The target is the TRAM domain of RimO, the ribosomal protein uS12 methylthiotransferase, from Leptospira interrogans serogroup Icterohaemorrhagiae serovar copenhageni.

Target sequence: ESRIGRTYDAIVDGIEDGQAVVRRFQDAPEMDEVVYVDDVSLLPGRIGKVRIDSFYEYDMNGTWV

The site spans strands and loops, where the target's hydrophobic Ile11, Phe25 and Ile47 lie among charged residues such as Asp9, Asp13, Arg23, Asp27 and Asp32. An 81-residue minibinder faces it with strands 3 to 6.

Starting design: QITAEVDDNFEVSATIEGSDEEGYSLEVQELDRTDDEVRVVVILWKGSEYVGYLFIHASEDGLYTRSRSKDPDISFRARRR

The two are predicted to dock like this:
């Protein structure tokens, strides 16, 4: 969709089931959706950029840039 | 309690207040800035452990914030000076 391929400023907010739980910094409350990133090197508190690769219903997946 | 203040030049500062401040530290990172707005993240650490963050978007239109904390006893607030 229009969000796929875009890169956002984000933080690693935690780790779930081996995936980094990444949240983007946005003004709108509806942008509180989690982006899951498969990157074992990411630790909570890491700030950087995430690219949205895909989404399915309630989940988004991305790549840490 | 974490308090962030944004001045007339869109400079952000943050302080930790309260009786249980030992071991906590703040990291202030500016994401971007223009002449009349700034986006900043304040990260709260306890030792080397991530606790939470406060995102601030300050502009001519006002002050937008968003925060999360793993410690329910920790709260964030921000204000414009």
């Amino acid at each position: 969709e229009s969000r796929i391929g875009r890169t956002y400023d984000a933080i690693v907010d935690g780790i779930e089931d081996g995936q980094a739980v990444v949240r983007r910094f946005q003004d709108a409350p509806e942008m509180d959706e989690v982006v899951y990133v498969d990157d074992v090197s990411l630790l909570p508190g890491r700030i950087g950029k995430v690219r949205i690769d895909s989404f399915y219903e309630y989940d988004m997946n991305g790549t840490w840039v | 309690q974490i308090t962030a203040e944004v001045d007339d030049n869109f400079e952000v500062s943050a302080t930790i207040e309260g009786s249980d401040e030992e071991g906590y530290s703040l990291e202030v990172q500016e994401l971007d800035r223009t002449d009349d707005e700034v986006r900043v993240v304040v990260i709260l650490w306890k030792g080397s452990e991530y606790v939470g963050y406060l995102f601030i978007h300050a502009s001519e239109d006002g002050l937008y914030t968003r925060s999360r904390s793993k410690d329910p006893d920790i709260s964030f607030r921000a204000r414009r000076r």

All structures and outcomes here are computed predictions, not laboratory measurements. Each trial mutates the best binder so far, called the template, and is compared with it.

## Trial 1

What follows from Gln1→Gly/Ile43→Thr? Gln1 has no steady target contact, while Ile43, on strand 4, rests against the target's Ile47.

Result: The calculation favors the pair, and both mutations enter the template. Gly1 makes no steady contact either, and Thr43 only grazes the target's Ile11 and Ile47. The contacts do not explain the gain.

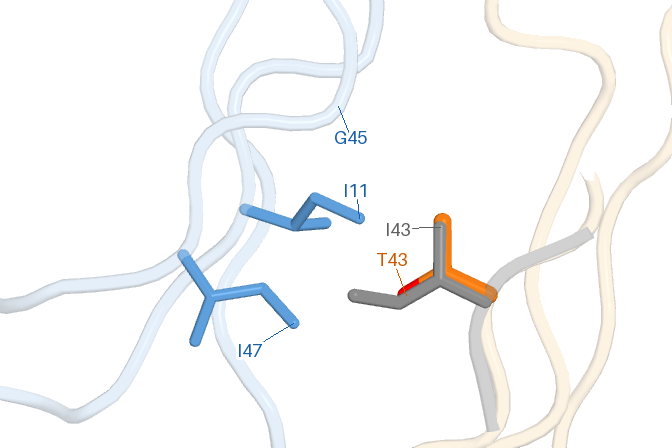
Ile43→Thr near the target's Ile11, Gly45 and Ile47, with the old side chain gray, the new one orange and target residues blue. Here and below, any dashes link polar atoms that lie close in one sampled model; the text follows the consensus of the predictions, so the two can differ.

## Trial 2

How does Tyr53→Phe/Arg66→His/Arg68→Asn fare? Tyr53, on strand 5, lies against the target's Ile11 and Phe25. On strand 6, Arg66 forms a salt bridge with the target's Asp32, and Arg68 bridges to its Asp13 while pressing against its Arg23.

Result: This set is favored and carried forward. Phe53 keeps the same partners. His66 hydrogen-bonds to the target's Asp32 and the backbone of Arg24 and Gln26, and touches Gln26 and Pro29. Asn68 hydrogen-bonds to the target's Asp13, and binder Thr65 gains a backbone hydrogen bond with target Ala28. The new bonds and reduced repulsion from Arg23 may both help, though no mutation is tested alone.

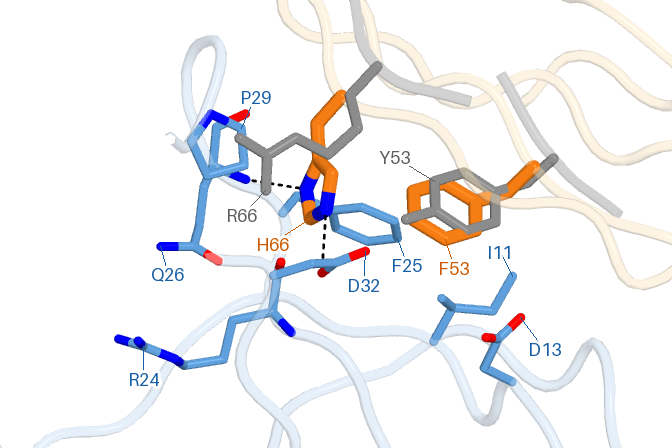
Arg66→His and Tyr53→Phe with the target's Ile11, Arg24, Phe25, Gln26, Pro29 and Asp32.

## Trial 3

What does Leu31→Ala/Phe55→Tyr do? Leu31, on strand 3, touches the target's Asp9 and Phe25, and Phe55, on strand 5, its Phe25 and Gln26.

Result: The calculation strongly disfavors it. Ala31 reaches only Phe25, while Tyr55 meets the target's Phe25 and Met31 and hydrogen-bonds to Asp27. The salt bridge from binder Arg39 to target Asp9 and the backbone bond of binder Thr65 disappear, perhaps outweighing the new contacts.

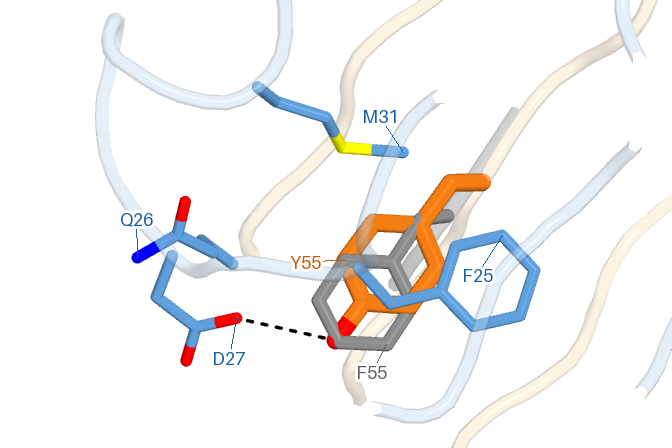
Phe55→Tyr beside the target's Phe25, Gln26, Asp27 and Met31.

## Trial 4

What if the same neighbors of the target's Phe25 change by Leu31→Lys/Phe55→Gly?

Result: The variant is strongly disfavored. Lys31 lies against the target's Ile47 instead, Gly55 has no steady contact, and binder Arg39 loses its salt bridge. Removing hydrophobic cover from Phe25 is a likely cost.

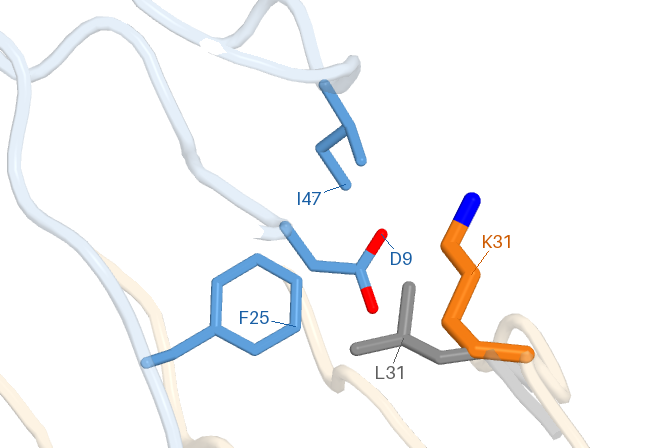
Leu31→Lys with the target's Asp9, Phe25 and Ile47.

## Trial 5

How does Phe55→Ala/His66→Lys compare? Phe55 touches the target's Phe25 and Gln26, and His66 bonds to its backbone and Asp32.

Result: The calculation disfavors this pair. Ala55 still touches Phe25, and Lys66 keeps a bond to the target's Arg24 backbone while bridging to its Asp27 and Asp32. These charge pairs apparently cannot offset the lost Gln26 contacts and the bonds lost by binder Arg39 and His57.

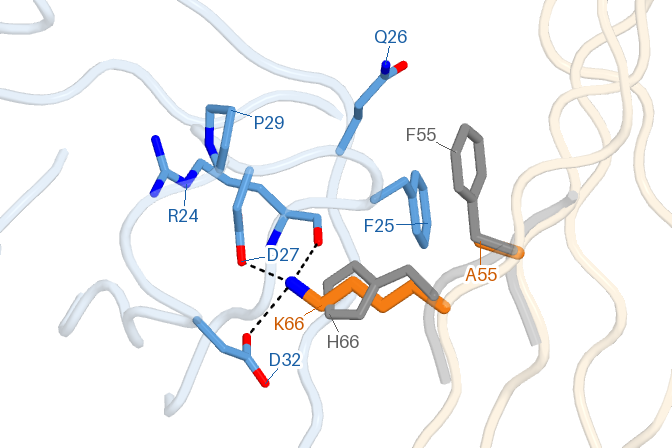
His66→Lys and Phe55→Ala near the target's Arg24, Phe25, Gln26, Asp27 and Asp32.

## Trial 6

What comes of Tyr50→Ala/His57→Arg, both on strand 5? Tyr50 lies against the target's Ile11, Asp13, Pro44 and Gly45 and hydrogen-bonds to Asp13. His57 hydrogen-bonds to the target's Asp27.

Result: These mutations are strongly disfavored, and the binder cannot be placed reliably. Losing the broad tyrosine contact is a plausible cause, though Arg57 may contribute.

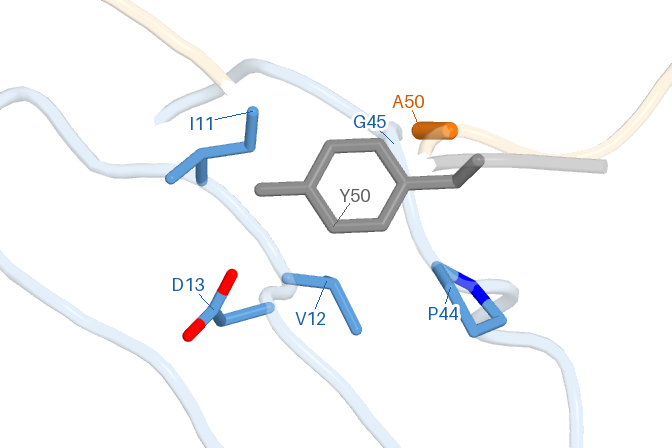
Tyr50→Ala, laid onto the template's pose, with the target's Ile11, Asp13, Pro44 and Gly45.

## Trial 7

What happens with Leu31→Gly/Tyr50→Phe/Phe53→Leu? Leu31 and Phe53 share the target's Phe25, while Tyr50 and Phe53 share its Ile11.

Result: The calculation strongly disfavors the combination, and the binder sits differently. Gly31 just brushes the target's Ile47, Phe50 meets its Pro44 and Leu53 its Asp13. Together, the original side chains probably help fix the binder's orientation.

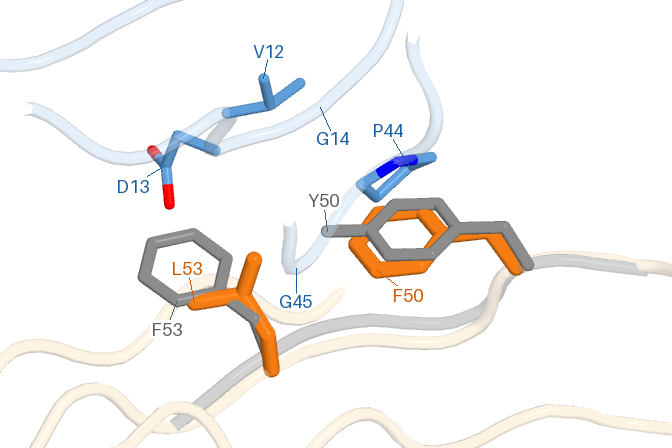
Tyr50→Phe and Phe53→Leu, with the old binder laid onto the new pose, near the target's Asp13, Pro44 and Gly45.

## Trial 8

What is the effect of His57→Asn/Tyr64→Asn? His57 and strand 6's Tyr64 both touch the target's Asp27, the histidine also forming a hydrogen bond.

Result: The change is disfavored. Both asparagines still touch Asp27 and Asn57 keeps the hydrogen bond, so the contacts offer no clear explanation.

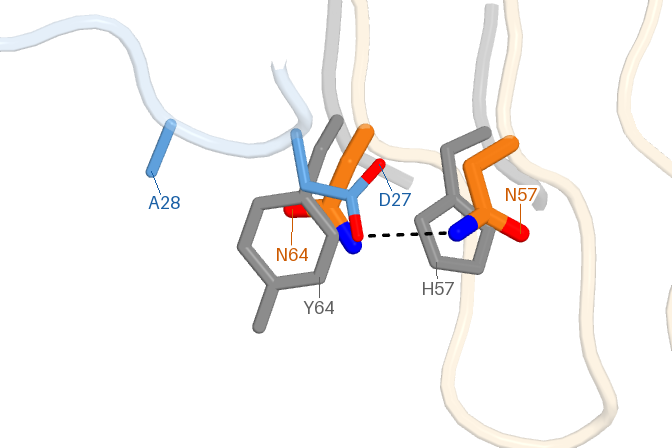
His57→Asn and Tyr64→Asn beside the target's Asp27 and Ala28.

## Trial 9

Where does Glu21→Leu/His57→Glu/His66→Arg lead? Glu21, in a loop, has no steady contact. His57 bonds to the target's Asp27, and His66 to its backbone and Asp32.

Result: The calculation disfavors it. Leu21 finds no partner, and Glu57 hydrogen-bonds to the target's Gln26. Arg66 bridges to the target's Asp27 and Asp32 but approaches its Arg23. That repulsion and the backbone bonds lost at binder positions 65 and 66 may be responsible.

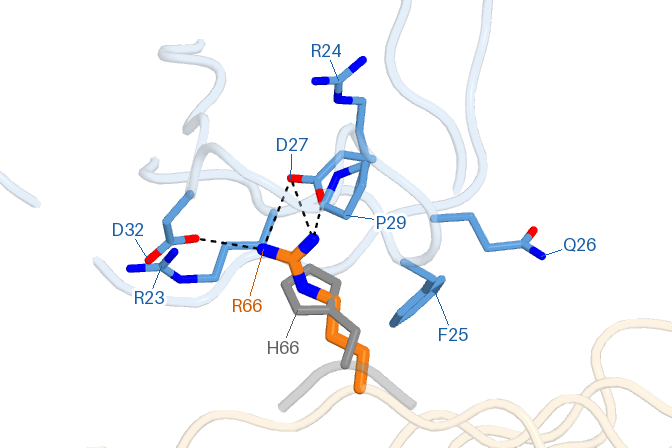
His66→Arg among the target's Arg23, Arg24, Gln26, Asp27 and Asp32.

## Trial 10

What about Leu31→Lys/Phe53→Gln/His66→Tyr? Leu31 and Phe53 contact the target's Phe25, and His66 bonds to the backbone on either side of it.

Result: This variant is strongly disfavored, with no dependable model of the complex. Polar side chains may suit the Phe25 patch poorly, but their effect cannot be separated from that of Tyr66.

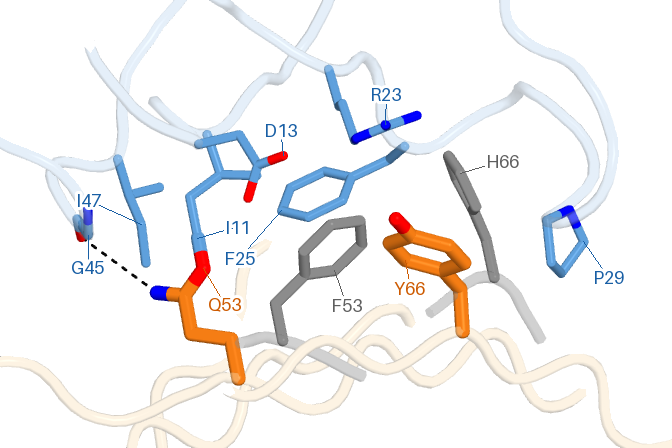
His66→Tyr and Phe53→Gln with the target's Ile11, Arg23, Phe25 and Pro29.

## Trial 11

How does the design respond to Phe55→His/Tyr64→Phe/Lys70→Phe? Phe55 touches the target's Phe25 and Gln26, Tyr64 touches its Asp27, and Lys70, in a loop, skims its Asp13 and Gly14.

Result: The calculation disfavors the set. His55 keeps Phe25 but loses Gln26, Phe64 stays on Asp27, and Phe70 settles against Asp13. A more polar ring beside Phe25 could be part of the cost.

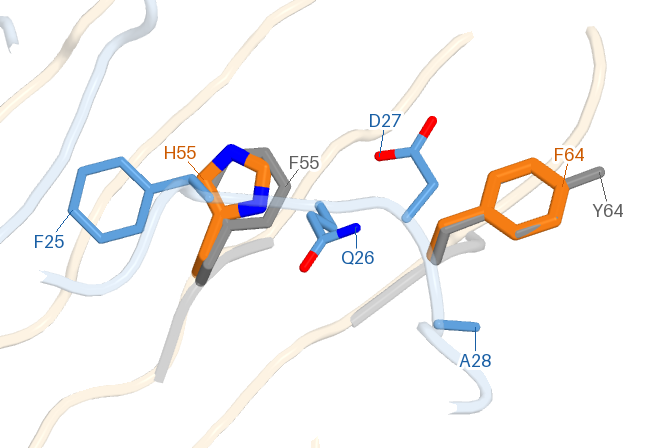
Phe55→His and Tyr64→Phe near the target's Phe25, Gln26, Asp27 and Ala28.

## Trial 12

What does Tyr50→Asn/Phe55→Asn bring? Tyr50 spans the target's Ile11, Asp13, Pro44 and Gly45, and Phe55 its Phe25 and Gln26.

Result: The pair is strongly disfavored, and the binder's position becomes uncertain. Small amides probably cannot replace the packing surface of these rings.

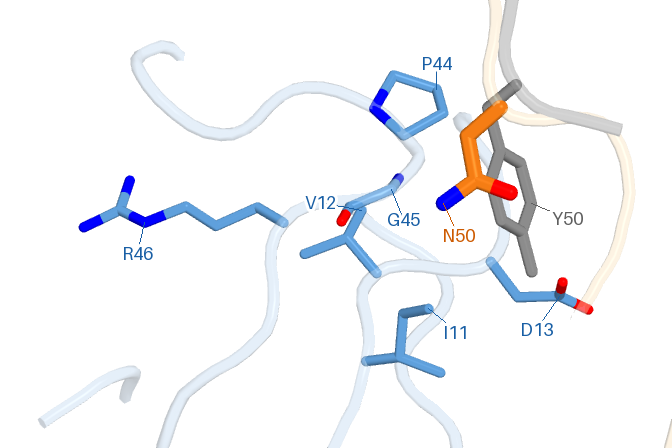
Tyr50→Asn, laid onto the template's pose, near the target's Ile11, Asp13, Pro44 and Gly45.

## Trial 13

How does Leu31→Ser/Asp32→Ser turn out? Leu31 touches the target's Asp9 and Phe25, and the binder's own Asp32, on strand 3, sits near the like-charged Asp9.

Result: It is disfavored by the calculation. Ser31 hydrogen-bonds to Asp9 but leaves Phe25, Ser32 has no steady contact, and binder Arg39 loses its salt bridge. These losses seem to outweigh the relief from repulsion.

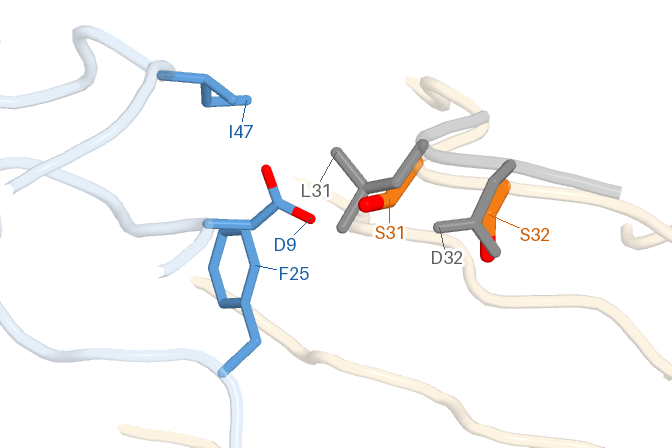
Leu31→Ser and Asp32→Ser with the target's Asp9, Phe25 and Ile47.

## Trial 14

What follows Tyr50→Pro/Phe55→Trp/Tyr64→Trp? Tyr50 covers the area around the target's Ile11 and Pro44, Phe55 meets its Phe25 and Gln26, and Tyr64 its Asp27.

Result: The calculation strongly disfavors these mutations and settles on no reliable arrangement. Proline removes the tyrosine ring and may distort strand 5, while the tryptophans may crowd the interface.

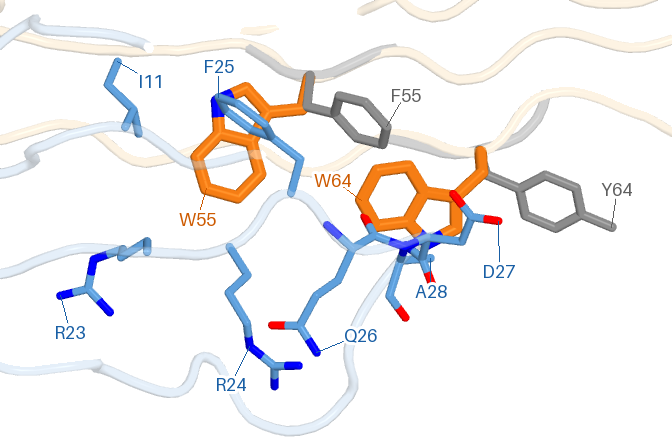
Phe55→Trp and Tyr64→Trp, laid onto the template's pose, by the target's Phe25, Gln26, Asp27 and Ala28.

## Trial 15

What if strand 6 takes Tyr64→Leu/His66→Asp/Asn68→Asp? Tyr64 touches the target's Asp27, His66 bonds to its backbone and Asp32, and Asn68 to its Asp13.

Result: The variant is disfavored. Leu64 still touches Asp27, and both new aspartates form salt bridges with the target's Arg23. However, Asp68 lies near Asp13, and binder positions 65 and 66 lose their backbone bonds, which likely costs more than the bridges supply.

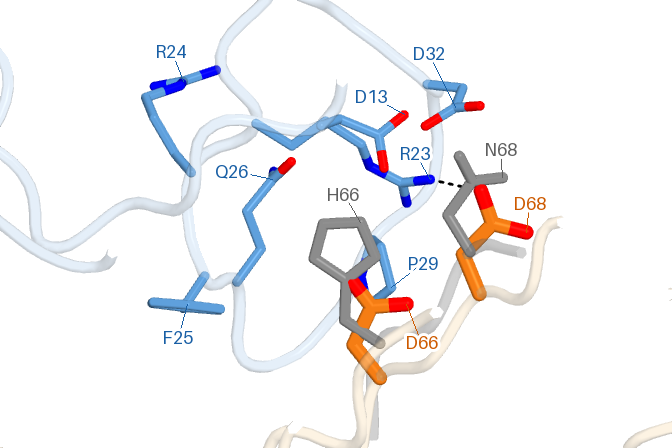
His66→Asp and Asn68→Asp among the target's Asp13, Arg23, Pro29 and Asp32.

## Trial 16

How does Thr15→Ser/His66→Arg fare? Thr15, on strand 2, has no steady contact, while His66 bonds to the target's Asp32 and its Arg24 and Gln26 backbone.

Result: The calculation disfavors the pair. Ser15 stays clear of the target, so Arg66 is the likelier cause. It keeps the Arg24 bond and bridges to Asp32, but loses Gln26 and nears the target's Arg23. Binder Thr65 also loses its backbone bond. Although binder Arg39 and Tyr64 gain bonds to the target's backbone, histidine appears to fit better.

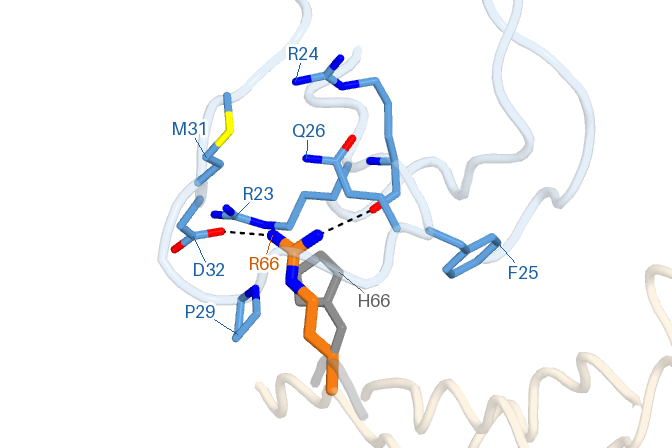
His66→Arg near the target's Arg23, Arg24, Gln26, Pro29 and Asp32.

## Trial 17

What comes of Phe55→Asp/Asn68→Tyr? Phe55 rests on the target's Phe25 and Gln26, and Asn68 hydrogen-bonds to its Asp13.

Result: This combination is strongly disfavored. Asp55 touches only Phe25, and Tyr68 lies against the target's Asp13 and Arg23 without the hydrogen bond. Binder Arg39 and Tyr64 also lose contacts. Placing a charge against Phe25 is probably costly.

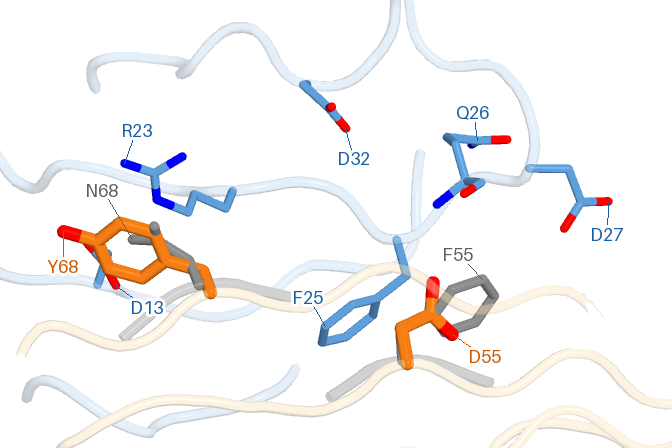
Phe55→Asp and Asn68→Tyr with the target's Asp13, Arg23, Phe25 and Gln26.

## Trial 18

What does Leu31→Ile/Tyr50→Phe do? Leu31 touches the target's Asp9 and Phe25, and Tyr50 combines ring packing with a hydrogen bond to its Asp13.

Result: The calculation strongly disfavors it. Both residues keep their packing partners, but Phe50 lacks the hydrogen bond. Binder Thr65 and His66 lose bonds to the target's Ala28 and Arg24 backbone, while binder Lys70 gains a salt bridge with Asp13. The tyrosine hydroxyl may be important, though isoleucine's different branching could also matter.

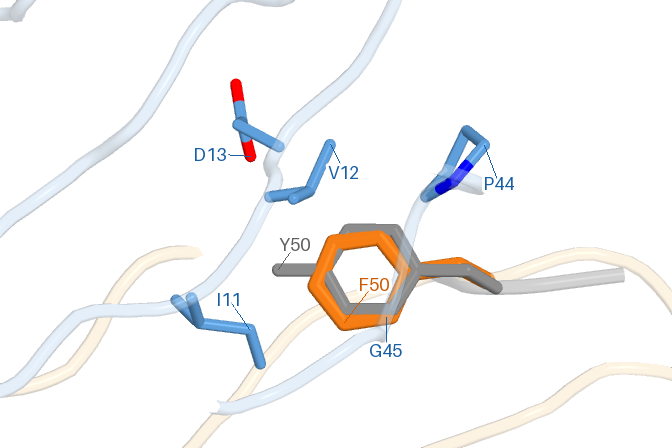
Tyr50→Phe beside the target's Ile11, Asp13, Pro44 and Gly45.

## Trial 19

What happens with Val41→Gly/Phe55→Asn? Val41, on strand 4, contacts the target's Phe25 and Ile47, and Phe55 its Phe25 and Gln26.

Result: The mutations are disfavored. Gly41 hardly reaches its former partners, while Asn55 touches Phe25 and bonds to the Gln26 backbone. Binder Arg39 switches from the target's Asp9 to Asp27, and binder Asn68 loses its hydrogen bond. Thinner packing around Phe25 is a plausible reason.

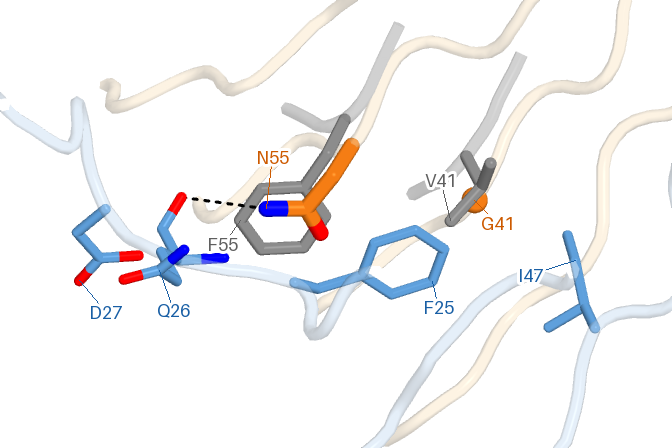
Phe55→Asn and Val41→Gly near the target's Phe25, Gln26, Asp27 and Ile47.

## What does this target want from a binder?

The best design comes from trial 2 and carries Gln1→Gly/Ile43→Thr/Tyr53→Phe/Arg66→His/Arg68→Asn. The calculation strongly favors it over the start, and its interface is predicted with confidence.

Final design: GITAEVDDNFEVSATIEGSDEEGYSLEVQELDRTDDEVRVVVTLWKGSEYVGFLFIHASEDGLYTHSNSKDPDISFRARRR

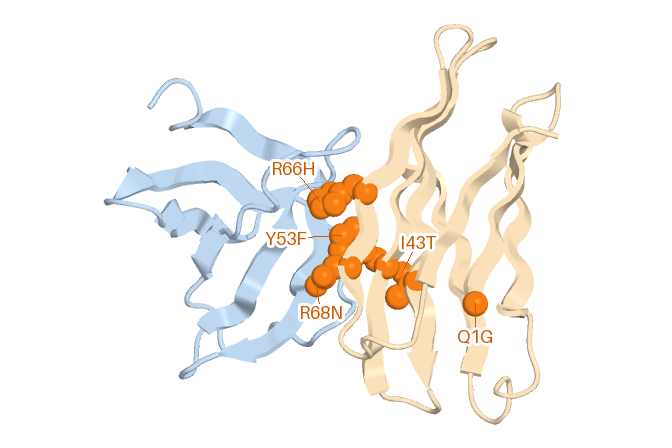
The final complex, with the target pale blue, the binder pale orange and side chains that differ from the start as orange spheres.

The predictions favor hydrophobic cover for the target's Ile11, Phe25 and Ile47, supplied by binder Leu31, Val41, Phe53 and Phe55. They also favor tyrosine at binder position 50, with its ring by the target's Pro44 and Gly45 and a hydrogen bond to Asp13. Every variant replacing it is strongly disfavored, although, as throughout, several mutations come together and individual roles are inferred.

Around this patch, the preferred design relies largely on hydrogen bonds. Binder His66 and the Thr65 backbone engage the target's backbone, and binder Asn68 meets target Asp13. Binder His57 and Tyr64 sit against the target's Asp27, and binder Arg39 pairs with its Asp9.

The predictions argue against small or polar residues around the target's Phe25, and against a charge at binder position 66, even when it adds salt bridges. Conservative swaps at binder positions 31, 50 and 55 also call for caution, since variants carrying them are strongly disfavored.